Engineer: The target is alpha-ribazole phosphatase from Ralstonia: MDFILIRHARPAMTAGLCYGRTDLPLADPMDPHPSAIADKLTAHVPHRLLASPLQRSRLTAEAIARVVDVPTLEIDARLMELDFGAWEGCQWDDLPRAQVDRWAHDLVHGNPHGGESAADLLARVTAWAEATAAAEASCVWAVTHAGCMRALAAHWLQRPLAETLQWPLQWGGACGFRVQPDGLPVLLFWNR

The starting design is a 64-residue minibinder: MKLSDKEKEKIIEEFYDNYGWLAYGLYTKEEIKEGLEELEKIMKSDDPSLEEILEELEEILKKK

Backbone model:
């Protein structure tokens, strides 16, 4: 099965804000345009289109569905961004530096904010990927968040999550993976 | 290349946007600003794209 993961378009307000579950609206006009997203993916015809329930993901997916022939849009909560708990809605600069440093030092398991660790996010997004791969389809598109995309990449490629920080990912940027039942996952492209 | 203080603040924001929420833990705004000031001195192009700036900045910062 080919997984085409798409980062949602630019949110309306981001200026140093910590947000995961905070339900930010999209910038208007939508940036990038849904045709610009879809036009880079014409070699990967979607059998299913999925999205996170957060409006920045859902609205991006709805816009894509107007320019790509796909039967349905499915919503799955396992595709949501990391829950930053008590940090949600704060400016990153206003957070206690020692807490941020502890979190960065224990990226996989740390959750000083009381929300999700990266391990918690990985568990739900891999459960989504496994359930999705069990269905009869050759290609799925999922509009999701950078955290989910980096976690899946680290998981499928068997690399440290921190290494994925060397990989830039733009608003509306996509990555592709071919996931095989009895073989190693293959990276098709990153940040297209 | 020369950047105003306003342009530097925008580039710092775009860096965090493109490299994800872990970048907030690895690099302070002051570290990114210092990296940008270094990049101003060594950047070959007078009008580089944002993408070029962000890639070169990441290369500077990961050296520590």
């Amino acid at each position: 099965m080919d997984f085409i993961l798409i980062r949602h378009a630019r949110p309306a307000m981001t200026a140093g804000l910590c947000y995961g579950r905070t339900d930010l609206p999209l910038a208007d006009p939508m940036d990038p345009h849904p045709s610009a997203i879809a036009d880079k993916l014409t070699a990967h015809v979607p059998h299913r289109l999925l999205a996170s329930p957060l409006q920045r993901s859902r609205l991006t997916a709805e816009a894509i569905a107007r320019v790509v022939d796909v039967p349905t849009l499915e919503i799955d909560a396992r595709l949501m961004e990391l829950d930053f708990g008590a940090w949600e809605g704060c400016q990153w600069d206003d957070l206690p530096r020692a807490q941020v440093d502890r979190w960065a030092h224990d990226l996989v398991h740390g959750n000083p904010h009381g929300g999700e660790s990266a391990a918690d996010l990985l568990a739900r997004v891999t459960a989504w990927a496994e359930a999705t791969a069990a269905a009869e389809a050759s290609c799925v598109w999922a509009v999701t968040h950078a955290g989910c995309m980096r976690a899946l990449a680290a998981h499928w490629l068997q690399r440290p999550l921190a290494e994925t920080l060397q990989w830039p990912l733009q608003w509306g940027g996509a990555c592709g993976f071919r996931v095989q039942p009895d073989g190693l996952p293959v990276l098709l492209f990153w940040n297209r | 290349m020369k950047l105003s203080d306003k342009e530097k603040e925008k580039i710092i924001e775009e860096f965090y946007d493109n490299y994800g929420w872990l970048a907030y833990g690895l690099y302070t705004k002051e570290e990114i600003k210092e990296g940008l000031e270094e990049l101003e001195k060594i950047m070959k192009s007078d009008d580089p794209s944002l993408e070029e700036i962000l890639e070169e900045l990441e290369e500077i910062l990961k050296k520590k």

What does the site look like?

Analyst: Target residues W92, W103, A104, L107, L165 and P168 offer nonpolar surface, among polar ones such as R7, E81, D93, R97, R150 and Q166. All structures and binding outcomes here are computed, not measured.

Engineer: Binder E58, in helix 4, rests against target Q166. Is E58P predicted to harm or help the complex?

Analyst: Neither; it is roughly neutral, so E58 stays. Proline keeps no steady target contact, while binder L22 picks up target L161. The Q166 contact seems dispensable.

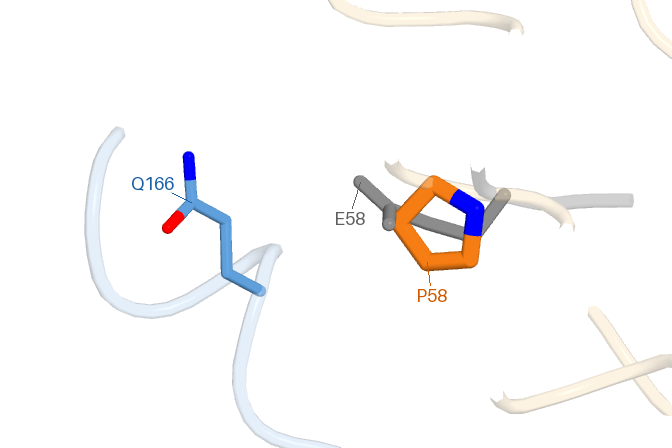
E58P beside target Q166, with the old side chain gray, the new one orange and target residues blue. Each close-up shows one of several predicted models, with close polar atoms joined by dashes; only those that persist from model to model count as bonds in the text.

Engineer: Binder D17, in helix 1, touches target W171 and hydrogen-bonds through its backbone to target R7. Binder A23, in helix 2, grazes target L165. Can D17L with A23E out-bind the baseline in the predictions?

Analyst: No, it falls far short, and both are dropped. The variant cannot be placed reliably on the target, and neither replacement can be singled out.

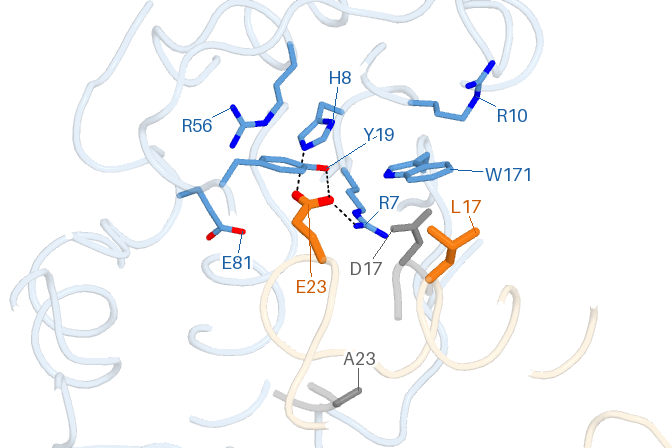
D17L and A23E, with target residues including R7, R10 and W171.

Engineer: Binder Y19, in helix 1, lies against target L165, Q166 and P168. Is Y19I a predicted improvement?

Analyst: No, it's a step backward, and Y19 stays. Isoleucine keeps L165 and adds a backbone hydrogen bond to target R150, but loses Q166 and P168. The broad ring probably covers this surface better.

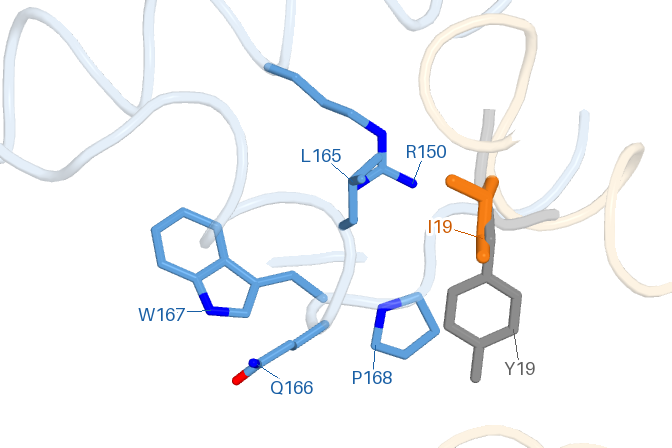
Y19I with target R150, L165, Q166 and P168.

Engineer: Next door, the backbone of binder N18 hydrogen-bonds to target R150 and to the backbone of target L169. Is N18L expected to be harmful or helpful?

Analyst: Helpful, and it becomes the baseline. Both bonds persist, and leucine settles against target P168, L169 and Q170. Since those bonds need no polar side chain, leucine likely adds nonpolar contact at little cost.

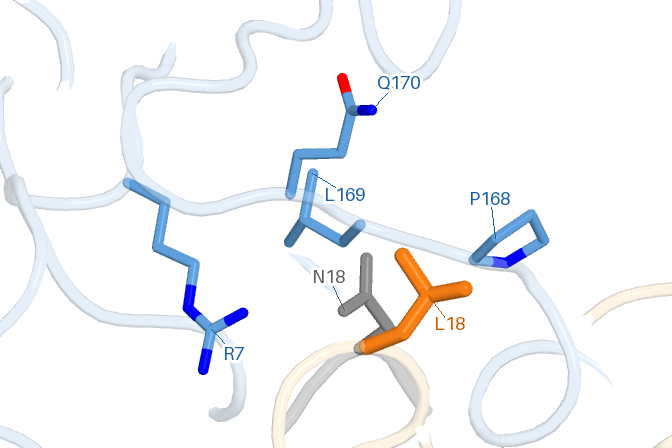
N18L with target P168, L169 and Q170.

Engineer: Binder G25, in helix 2, makes only a backbone hydrogen bond to target R97. Can G25I beat the baseline's predicted binding?

Analyst: Yes, it can, and it is carried forward. Isoleucine keeps that bond and reaches target W92, W103, A104 and L107, though binder L18 stops packing against target L169. It appears to fill a hydrophobic space that glycine leaves empty.

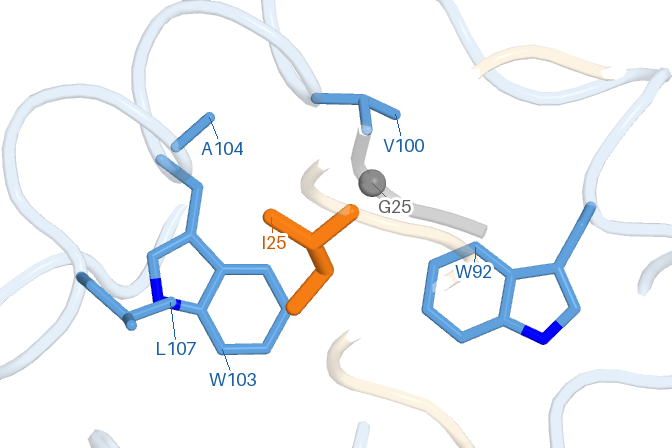
G25I with target W92, W103, A104 and L107.

Engineer: Binder Y27, in a loop, touches target L165, and binder E58 still meets target Q166. Is Y27P with E58Y a computed improvement?

Analyst: No, it's a large step backward, with no reliable bound arrangement, and neither is kept. Proline may distort the loop after helix 2, but the paired replacements leave the cause open.

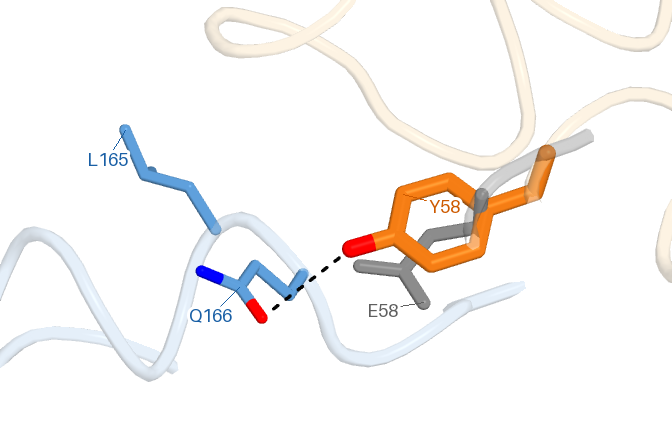
E58Y with target L165 and Q166.

Engineer: Binder I25 sits among target W92, W103, A104 and L107, its backbone bonded to target R97. Is I25Y predicted to harm or help?

Analyst: To harm, by a lot, so I25 stays. Tyrosine reaches target L165 and hydrogen-bonds to the A104 backbone, but gives up W92 and R97. Binder L18 also loses its bond to target R150. The ring is probably too large, shifting the surrounding interface.

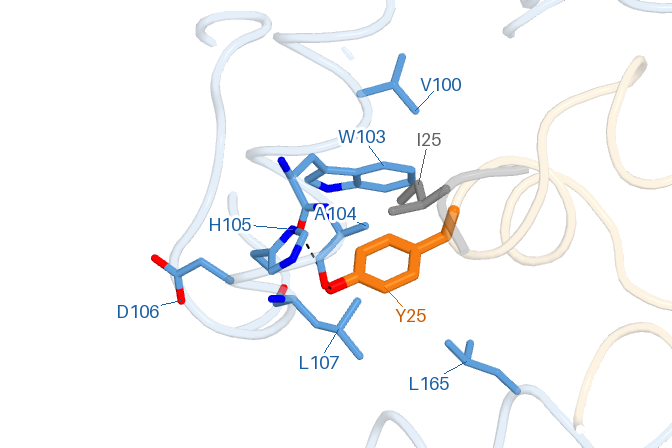
I25Y with target W103, A104, L107 and L165.

Engineer: Binder Y24, in helix 2, contacts target G16 and W92 and hydrogen-bonds to the G16 backbone. Is Y24P expected to out-bind the baseline?

Analyst: No, it falls far short, and Y24 stays. Proline keeps W92 and makes a backbone hydrogen bond to target R97, but loses G16. Binder L22 and I25 lose target L107 and W92, respectively. Proline, lacking a backbone NH, may disturb the helix as well as removing the aromatic ring.

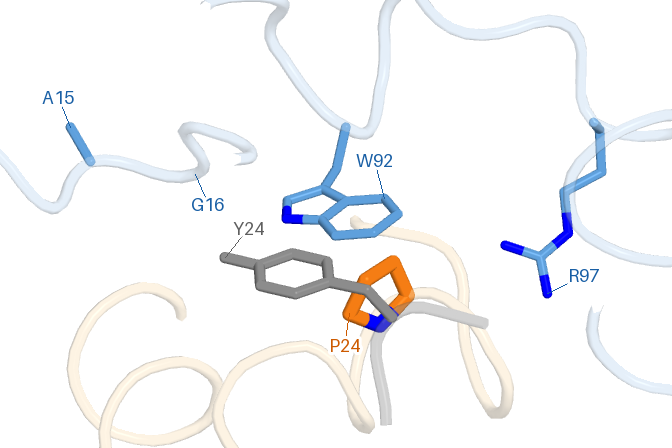
Y24P with target G16, W92 and R97.

Engineer: Binder L26, in the same helix, leans on target A104 and L165. Does L26Y improve predicted binding?

Analyst: Yes, and it joins the baseline. Tyrosine keeps both contacts, adds target L107 and hydrogen-bonds to the A104 backbone, while binder L18 regains its packing with target L169. Either wider coverage or the new bond could explain the gain.

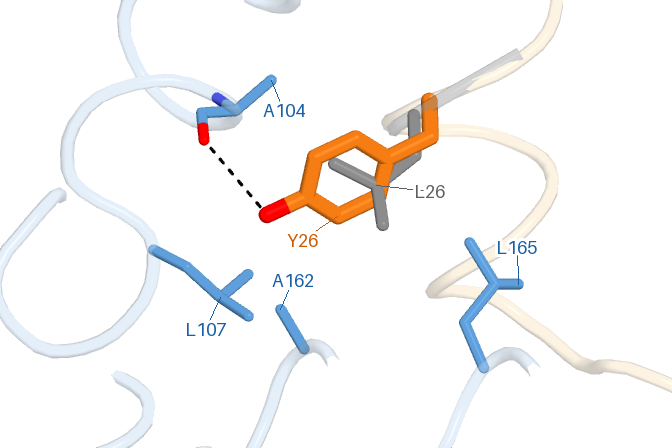
L26Y with target A104, L107 and L165.

Engineer: Back at binder E58, against target Q166, is E58T harmful or helpful in the modelled complex?

Analyst: Neither, so E58 remains. Threonine only brushes Q166, binder K62 gains a hydrogen bond to it, and binder L18 loses packing with target L169. As with proline, position 58 seems tolerant.

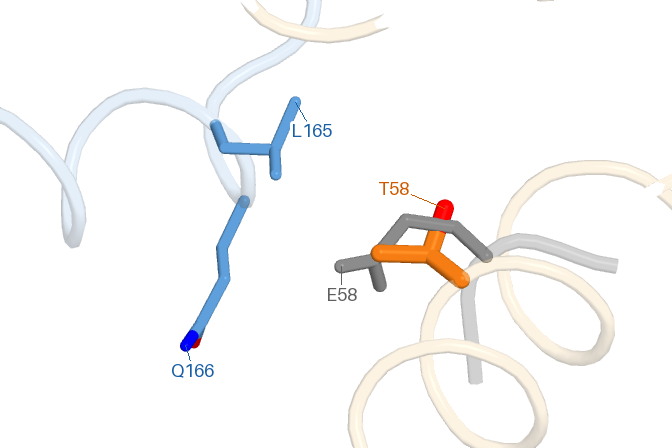
E58T with target L165 and Q166.

Engineer: Binder A23 only skims target L165. Can A23I out-bind the baseline in the predictions?

Analyst: No, it falls far short, and alanine stays. Isoleucine still hardly reaches L165, while binder Y27 loses its packing there and binder L18 loses its packing with target L169. Extra bulk may crowd the binder's own fold. That would fit the variant containing A23E, though the contacts don't establish it.

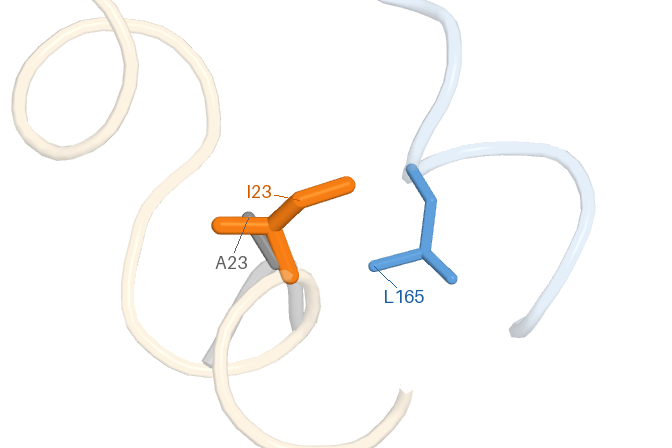
A23I with target L165.

Engineer: Binder Y26 covers target A104, L107 and L165 and bonds to the A104 backbone. Is Y26F a predicted improvement?

Analyst: No, it's on par, and Y26 is retained. Phenylalanine loses the hydrogen bond, keeps the packing and adds target A162. This suggests that the aromatic ring, more than the hydroxyl, gives the advantage over leucine.

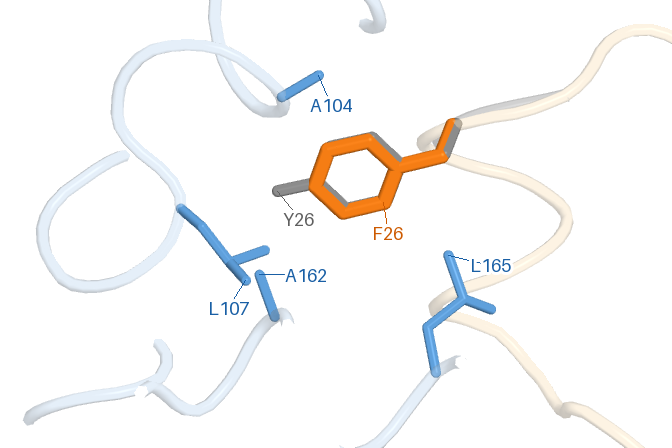
Y26F with target A104, L107, A162 and L165.

Engineer: Binder Y16, in helix 1, has no lasting target contact, and binder L22, in helix 2, touches target L107 and L165. Is Y16R with L22Y expected to harm or help?

Analyst: To help, and both enter the baseline. R16 forms a salt bridge with target D93, and Y22 lies against target L165 and Q166. Among other shifts, binder W21 trades target E81 and W92 for L165, and binder I25 gains target V100. The charge pairing, the repacking or both may be responsible.

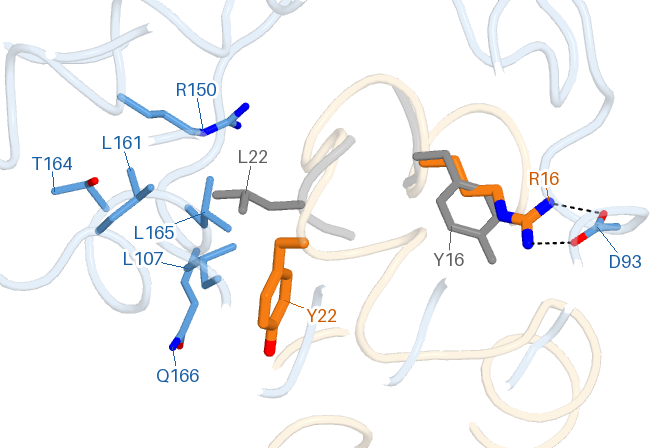
Y16R and L22Y, with target residues including D93, L107, L165 and Q166.

Engineer: Binder K62, in helix 4, just grazes target Q166. Can K62H beat the baseline's computed binding?

Analyst: No, it ties, and K62 stays. Histidine meets Q166 just as lightly, so this position probably contributes little.

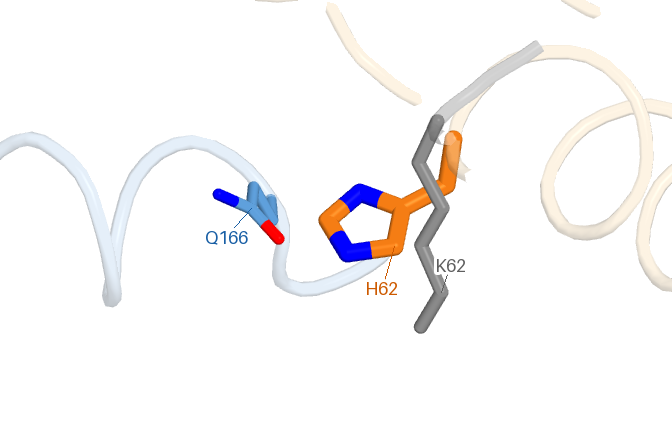
K62H with target Q166.

Engineer: With binder Y22 now against target L165 and Q166, is Y22N a predicted improvement?

Analyst: No, it's on par, so Y22 stays. Asparagine touches the same residues, so a ring seems unnecessary here. That doesn't isolate binder R16's contribution, because both tyrosine and asparagine reach Q166, which leucine does not.

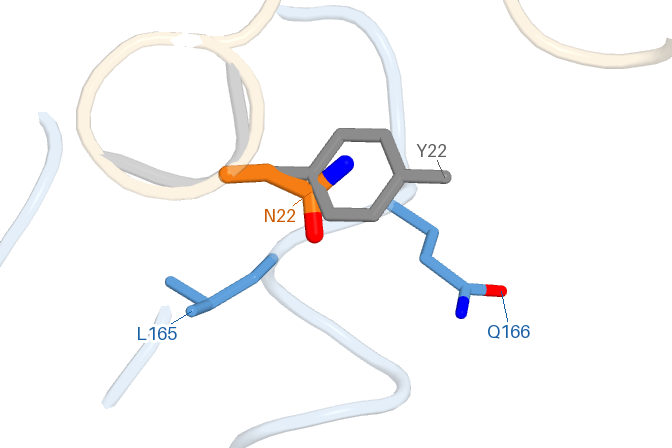
Y22N with target L165 and Q166.

Engineer: Binder E13, in helix 1, rests on target A15. Is E13M expected to be harmful or helpful?

Analyst: Neither; it is roughly neutral, and E13 remains. Methionine makes no persistent target contact, suggesting that touching A15 matters little.

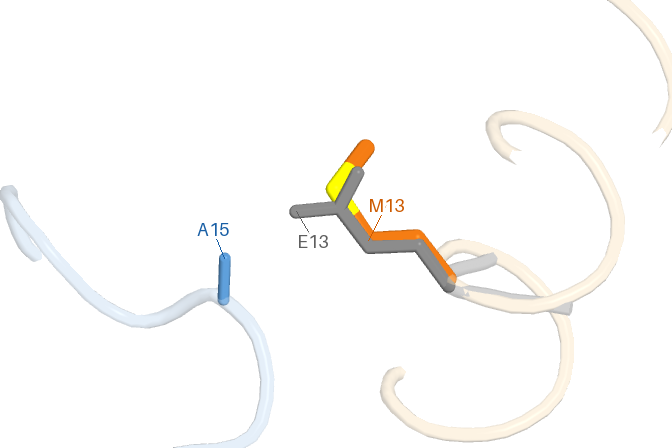
E13M with target A15.

Engineer: Which design comes out best overall?

Analyst: The one carrying Y16R, N18L, L22Y, G25I and L26Y. Its interface is confidently modelled, and it is predicted to bind far better than the start: MKLSDKEKEKIIEEFRDLYGWYAYIYYTKEEIKEGLEELEKIMKSDDPSLEEILEELEEILKKK

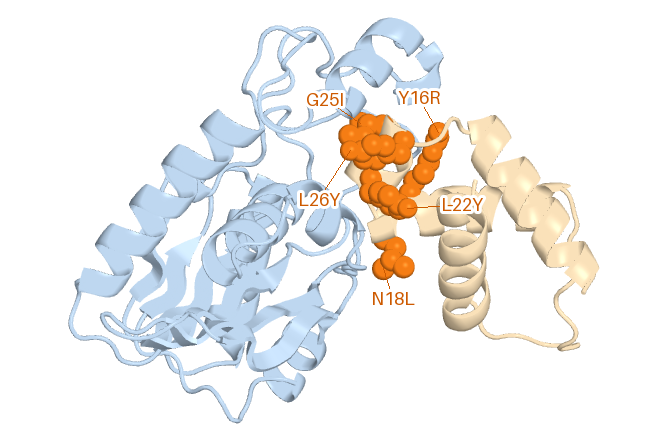
The final complex, with the target pale blue, the binder pale orange and side chains that differ from the start as orange spheres.

Engineer: What does this target want from a binder?

Analyst: The predictions favor an interface carried by binder positions 16 to 26. They favor leucine at 18 against target P168 to Q170, tyrosine at 19 over target Q166 and P168, isoleucine at 25 among target W92, W103 and A104, and an aromatic ring at 26 beside target A104. Binder Y24 covers target G16 and W92, while binder W21, never varied, sits among target L82, F84 and W103. Backbone hydrogen bonds engage target R7, R97, R150 and L169. Arginine at 16, facing target D93, is favored together with tyrosine or asparagine at 22.

Binder positions 13, 58 and 62 look tolerant. The predictions disfavor isoleucine at 19 or 23, proline at 24 and a ring as large as tyrosine at 25, along with the pairs D17L with A23E and Y27P with E58Y.